Binder variants against the Burkholderia inclusion body protein

Target sequence: MHTDVIDVLVAIDTESIVNSVGFNNSASNPSTVDPSHVSIAGSGQSAKDNNLLFNSMDPVYWRASAMGLGDPCEIYDFVGTGEVITQPRLESLNGTTLTPNPDNPSEPTVNNNVKMWRWQSTAANKGQVTCGIRFVIVGREGRQTGYYQCNISITTS

Starting minibinder sequence: RRTKVFAFLEFYKDSYDEDDDISKKFREVLEDFIEKLESARTKKDLKEAYLEFYSDFLDLSNKESGEPDLDDLIILERILQRLFLYLR

Modelled complex:
Amino acid sequence: MHTDVIDVLVAIDTESIVNSVGFNNSASNPSTVDPSHVSIAGSGQSAKDNNLLFNSMDPVYWRASAMGLGDPCEIYDFVGTGEVITQPRLESLNGTTLTPNPDNPSEPTVNNNVKMWRWQSTAANKGQVTCGIRFVIVGREGRQTGYYQCNISITTS
Amino acid sequence: RRTKVFAFLEFYKDSYDEDDDISKKFREVLEDFIEKLESARTKKDLKEAYLEFYSDFLDLSNKESGEPDLDDLIILERILQRLFLYLR
């Protein structure tokens, strides 16, 4: 039996978050954000709610990305995993991506050795926890830095 | 800019072979996504379309290959970063 890899995307509406709560320059005491500004997607996961369901031993990768040209963001910590998943570890991988070519769409620009950062974890012990995903937003024009947390439910069965 | 981002999605869809059974499934997932983006009227419509697309794409990747290709995940993330350019 093949264990499915779960790639969880934390899609963050950084513009709405910054407009709502501003920049909080305290990584140890982040601002808890409105769930409506954070969306979670992944294979086999319902987009209806922030409730993730894993099977024991599933590899689970985590990435955050700003949507819609908002300020950039990155995950910096996970809290409250309760060994329901292993504590995620940051890792980097090299990949290839394409940039559209508007003058000749059949010949996009190939970008090799593009570094992708992700958090690696494994669904471990059966149980249910509320996990905090902590992320940073950096203002594109200023040097402002904000720290935020969204809470999600994780169930490993 | 809207024309450009749609042109890229059509190119990405067309990189999947029409005659290959697995590639046909990926083409269908991308075509459904493109249609939803074309009809979207709000940022909410775009978000919902993307989340459904992401889940469907990954479900298919896991079923057919056991895991998603890293290069595809990078492309999907870049689409998200440009998502609001699809709005009319």

Nothing here was measured: every structure and every effect on binding is a computed prediction.

1. Up, down or flat: how do the binder replacements L73F, E77N and L85A affect binding? Prediction: Down, sharply. In the starting design, these residues lie on helix 4, where L73 rests against target M116, L85 meets target L69, and E77 forms a salt bridge with target R63. The variant has no reliable placement on the target. Neutral asparagine cannot keep that charge pairing, a plausible cost, though any of the replacements could be responsible.

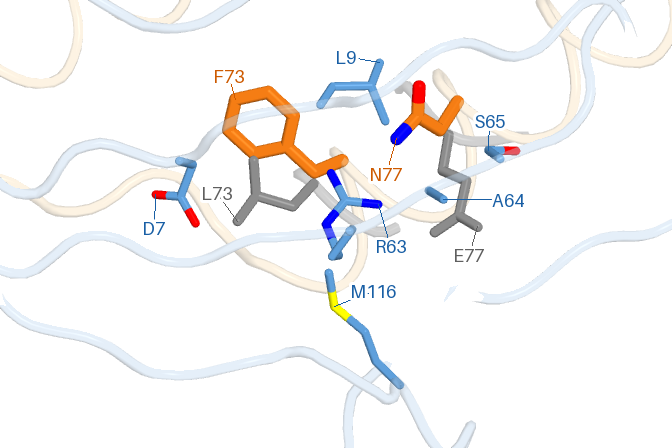
Binder E77N and L73F near target R63, S65 and M116, with old side chains gray, new ones orange and target residues blue. These views use one predicted model apiece and draw its polar contacts as dashes; the discussion ignores those that don't recur across predictions.

2. True or false: D71E, L80N and Q81K change binding very little. Prediction: False; binding deteriorates greatly. In the working design, D71 hydrogen-bonds to the backbone of target T96, Q81 hydrogen-bonds to target S65, and L80 nestles among target L9, A11, S65 and M67. No dependable complex emerges for the variant. Polar asparagine probably suits that largely nonpolar patch poorly.

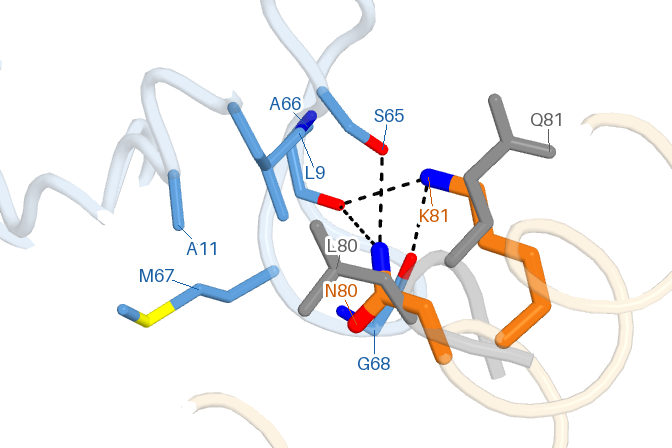
Binder L80N and Q81K near target L9, A11, S65 and M67.

3. Are L51F, L70Y and L73A likely to harm binding? Prediction: Yes, severely. L51, on helix 3, lies against target S39, A41 and A47, while L70 and L73 share target M116. The variant's position on the target is uncertain. Aromatic rings may crowd spaces that fit leucine, and alanine may leave a gap.

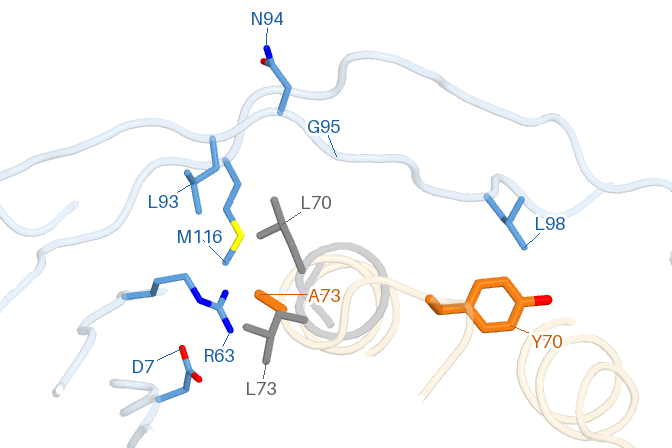
Binder L70Y and L73A near target L93, G95 and M116.

4. Do S55A, N62R and F84M make this a better binder? Prediction: No, a worse one. Alanine gives up the hydrogen bond from S55 to the backbone of target G42. R62 trades asparagine's hydrogen bonds with target V5 and S43 for a salt bridge with target D7, but also nears the positive target R118. M84 keeps phenylalanine's contacts with target M67 and G68. The binder shifts, and its K47 loses a salt bridge with target D13; the losses seem to outweigh the gains.

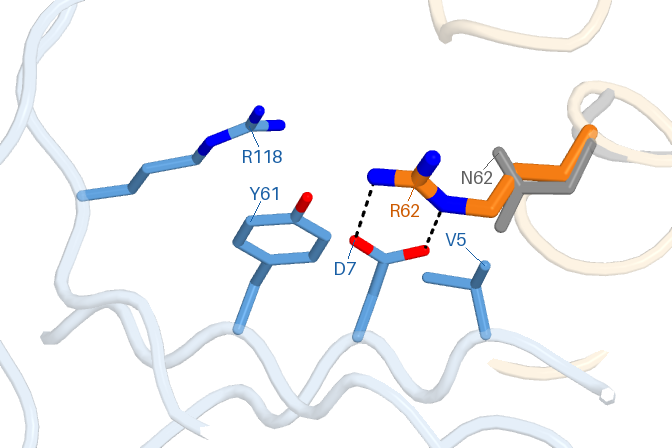
Binder N62R near target V5, D7, Y61 and R118.

5. Gain, loss or no change from I74W, E77I and L80H? Prediction: A large loss. I74 normally fits against target G95, T97 and M116, where tryptophan may be too bulky. The other replacements remove the charge facing target R63 and put a polar ring in place of leucine beside target L9 and M67. With no trustworthy bound structure, these explanations remain inferences.

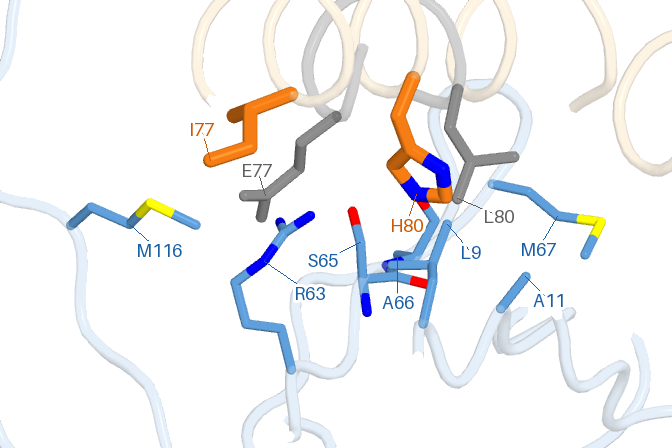
Binder L80H and E77I near target L9, R63, S65 and M67.

6. Do D59E, N62R and Q81K send binding up, down or nowhere? Prediction: Up, by a wide margin. R62 again exchanges asparagine's hydrogen bonds for a salt bridge with target D7, and binder E67 pairs with target R118. E59 and K81 only graze the target, giving up hydrogen bonds to target G44 and S65, respectively. The new charge pairs may help, but both also appeared in variant 4, so they cannot alone explain the result. All three replacements enter the working design.

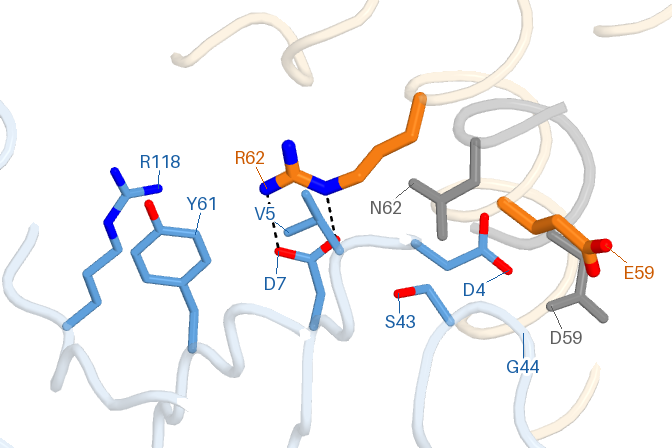
Binder N62R and D59E near target V5, D7, S43 and G44.

7. True or false: L51E, L58E and E59Q leave binding much as it is. Prediction: False; it deteriorates badly. L51 covers target S39 and A41, L58 leans on target D7, and E59 has little contact to lose. The variant finds no convincing pose. Glutamate at 51 could bury an unpaired charge, while glutamate at 58 could repel target D7.

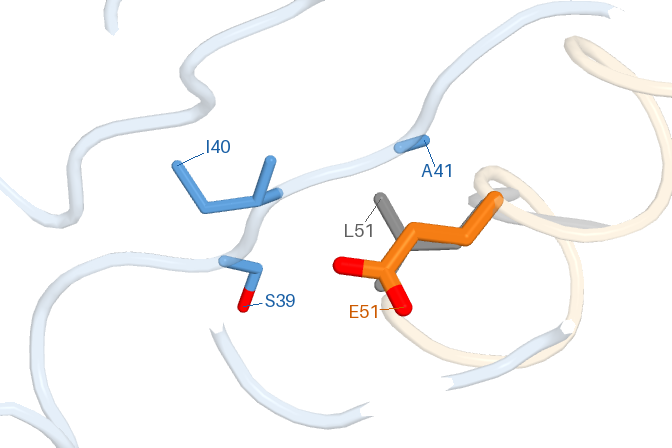
Binder L51E near target S39, I40 and A41.

8. Is the combination K47Y, L58K and F84H likely to be harmful? Prediction: Yes, very. K47 and F84 both contact target M67, and L58 adjoins target D7. Lysine might seem a natural partner for that aspartate, but the variant cannot be placed reliably, so no salt bridge can be claimed. Disturbed packing around target M67 is one possible cause.

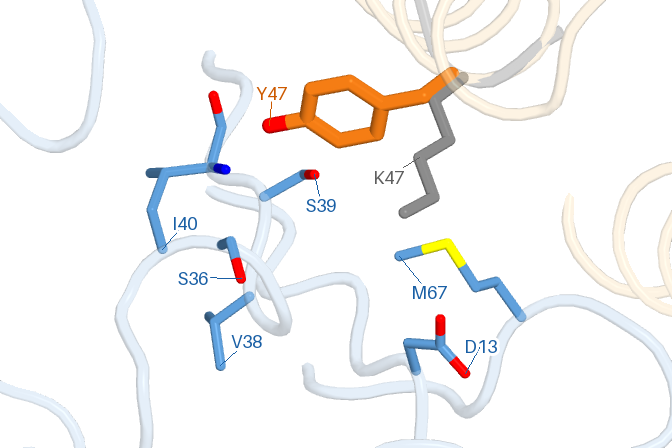
Binder K47Y near target D13, S39 and M67.

9. Does the binder improve with L58A, R62E and K81R? Prediction: No, it becomes much worse. L58 and R62 both meet target D7, whereas K81 hardly reaches the target. No clear binding arrangement remains. Alanine offers less packing surface, and reversing the charge at 62 probably turns attraction to target D7 into repulsion.

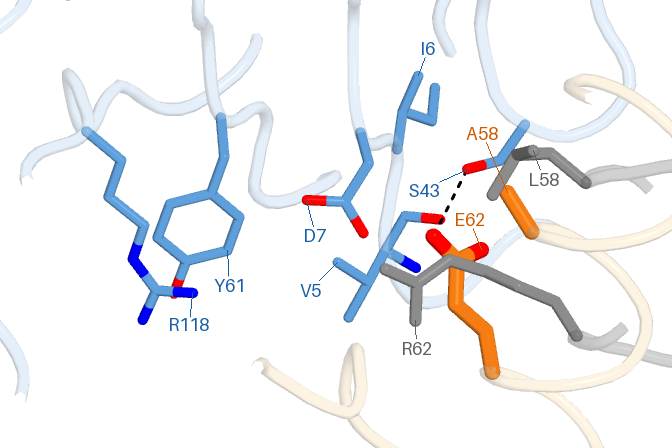
Binder R62E and L58A near target V5, D7 and R118.

10. Do L46F, L58T and I74L bring a gain, a loss or no change? Prediction: A heavy loss. Position 46 has no lasting target contact before or after. T58 keeps leucine's contact with target D7 and adds a hydrogen bond to target S43, while L74 sits against target M116, which isoleucine only brushed. Binder L70, however, loses target L93 and K115. These mixed changes do not explain so large a drop.

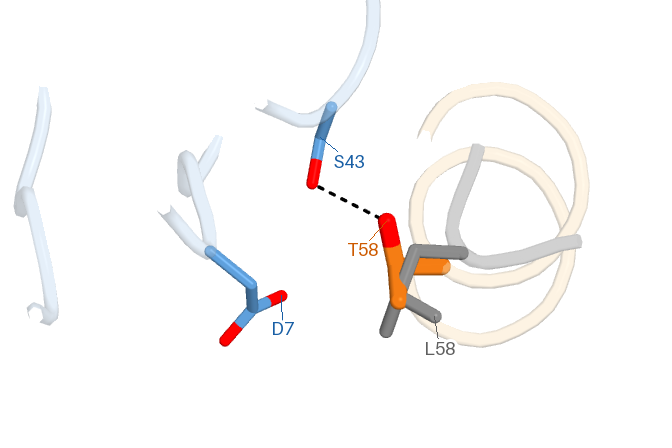
Binder L58T near target D7 and S43.

11. Up, down or flat with E38R, L58T and R82F? Prediction: Up. Positions 38 and 82 make no steady target contact in either form. T58 leaves leucine's partner, target D7, and hydrogen-bonds to target S43, a good match for a small hydroxyl side chain. Binder Y54 gains hydrogen bonds to target D7 and R63, and R62 now pairs with target D58 instead of D7. This polar network may help, but L58T was also in variant 10, so its companions evidently matter. All three replacements are carried into the working design.

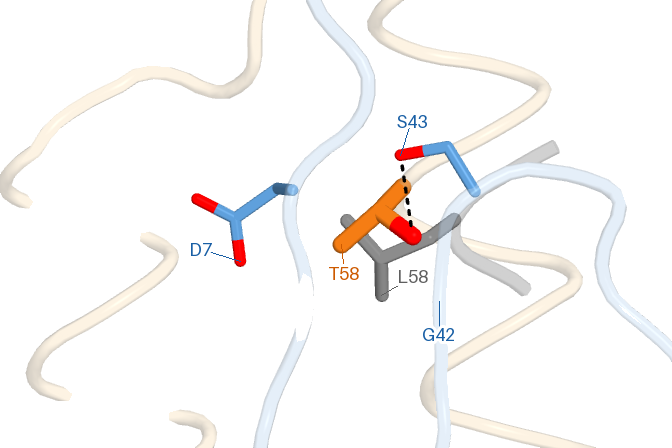
Binder L58T near target D7, G42 and S43.

12. True or false: R62I, L73Y and L80D make little difference to binding. Prediction: False; binding falls steeply. Beforehand, R62 hydrogen-bonds to the backbone of target D4 and V5, L73 contacts target D7, R63 and M116, and L80 lies on target S65 and M67. The binder moves, and none of the new residues holds a steady contact. Isoleucine cannot supply arginine's polar bonds, and aspartate is probably a poor neighbor for target M67.

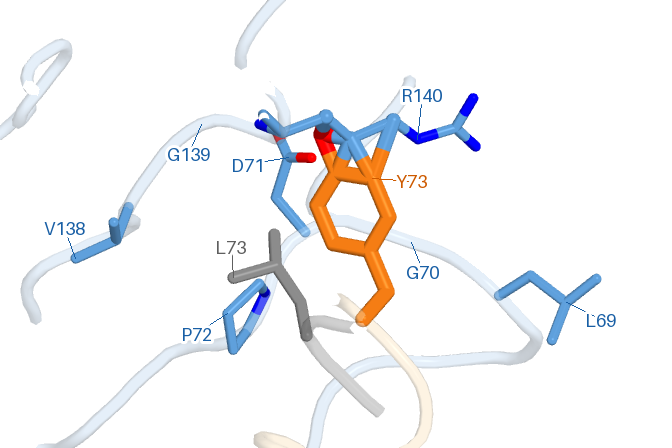
Binder L73Y near target L69, P72, V138 and R140.

13. Would F26L, S55A and F84M be expected to hurt binding? Prediction: Yes, considerably. Position 26 stays clear of the target, and M84 preserves the contacts with target M67 and G68. A55 loses serine's hydrogen bond to target G42, bonding through its backbone to target G44 instead, while binder T58 and E59 stop packing against target S43. The serine may steady this region, but S55A and F84M came together in variant 4 too, so their effects cannot be separated.

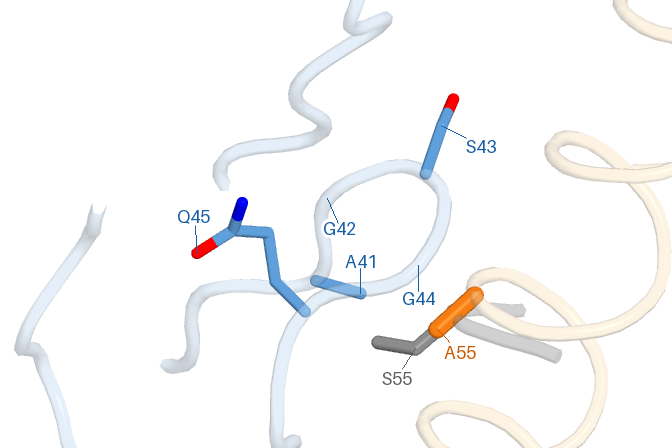
Binder S55A near target G42, S43 and G44.

14. Do D19N, E28K and E52D yield a better binder? Prediction: No, a worse one. These positions, in a loop, helix 2 and helix 3, have no stable target contact before or after. Yet binder E67 loses its salt bridge with target R118, and L70 and I74 lose target N94 and V114. The effect is presumably indirect, and the contacts do not reveal its source.

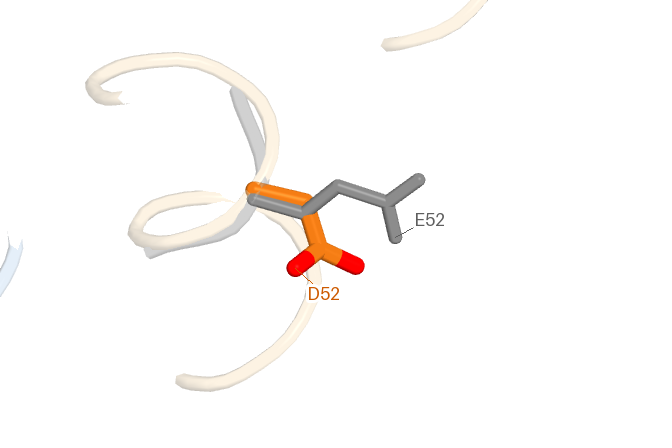
Binder E52D, with no target residue close enough to draw.

15. Gain, loss or no change from Y50I, T58S and L70P? Prediction: A major loss. Y50 rests on target L9, T58 bonds to target S43, and L70 spans target L93, N94, G95 and M116. The variant has no credible docked structure. Serine retains a hydroxyl, but isoleucine shortens the reach at 50, and proline may distort helix 4 while removing leucine's packing.

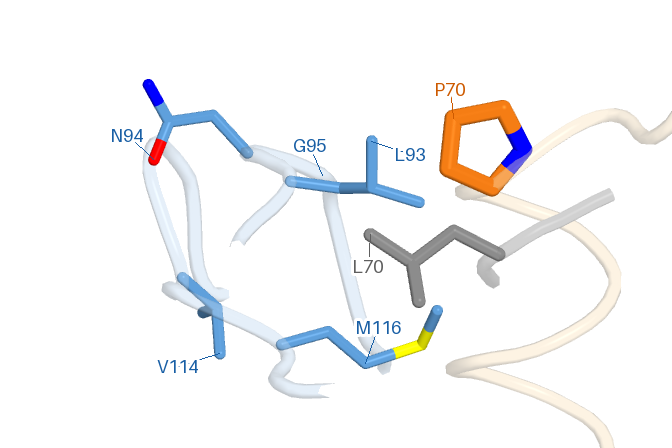
Binder L70P near target L93, N94, G95 and M116.

16. Which way does binding go with T58V, R62H and D71E: up, down or flat? Prediction: Down. V58 touches target D7 and S43 but lacks threonine's hydrogen bond. H62 bonds to target D7, surrendering arginine's backbone hydrogen bonds and its salt bridge with target D58. E71 rests on target T97 instead of bonding to the backbone of target T96. The thinner polar network is a likely cause.

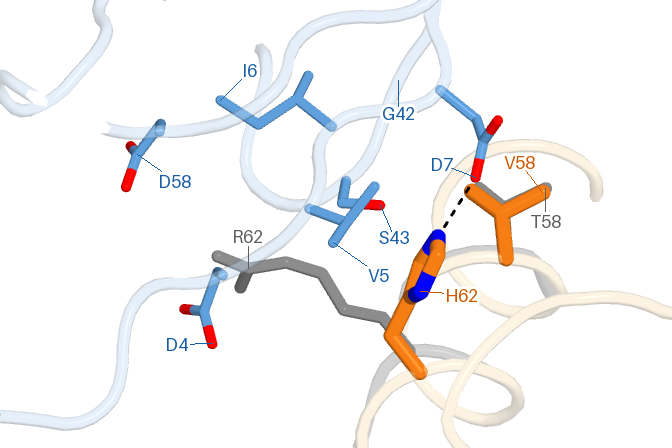
Binder R62H and T58V near target D4, V5, D7, S43 and D58.

The best design overall is variant 11, carrying E38R, L58T, D59E, N62R, Q81K and R82F. It is predicted to bind far better than the starting design.

Final sequence: RRTKVFAFLEFYKDSYDEDDDISKKFREVLEDFIEKLRSARTKKDLKEAYLEFYSDFTELSRKESGEPDLDDLIILERILKFLFLYLR

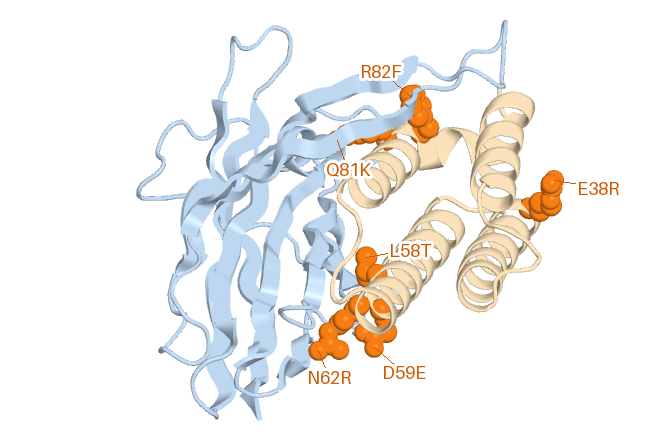
The final complex, with the target pale blue, the binder pale orange and side chains that differ from the start as orange spheres.

What does this target want from a binder? The predictions favor nonpolar packing from helices 3 and 4: tyrosines at binder positions 50 and 54 over target L9, leucine at 51 over target A41, aliphatic side chains at 70, 73 and 74 around target M116, and leucine at 80 and phenylalanine at 84 against target M67.

They also favor well-matched polar partners: binder Y54 for target D7 and R63, S55 for the target G42 backbone, T58 for target S43, R62 for the target D4 and V5 backbone and D58, E67 for target R118, D71 for the target T96 backbone, and E77 for target R63.

The predictions argue against polar residues at 51 or 80, aromatic rings at 70, 73 or 74, proline at 70, acids at 58 or 62, and losing the charge at 77. Positions away from the interface cannot be assumed harmless either. Because replacements always came in groups, each of these preferences remains an inference.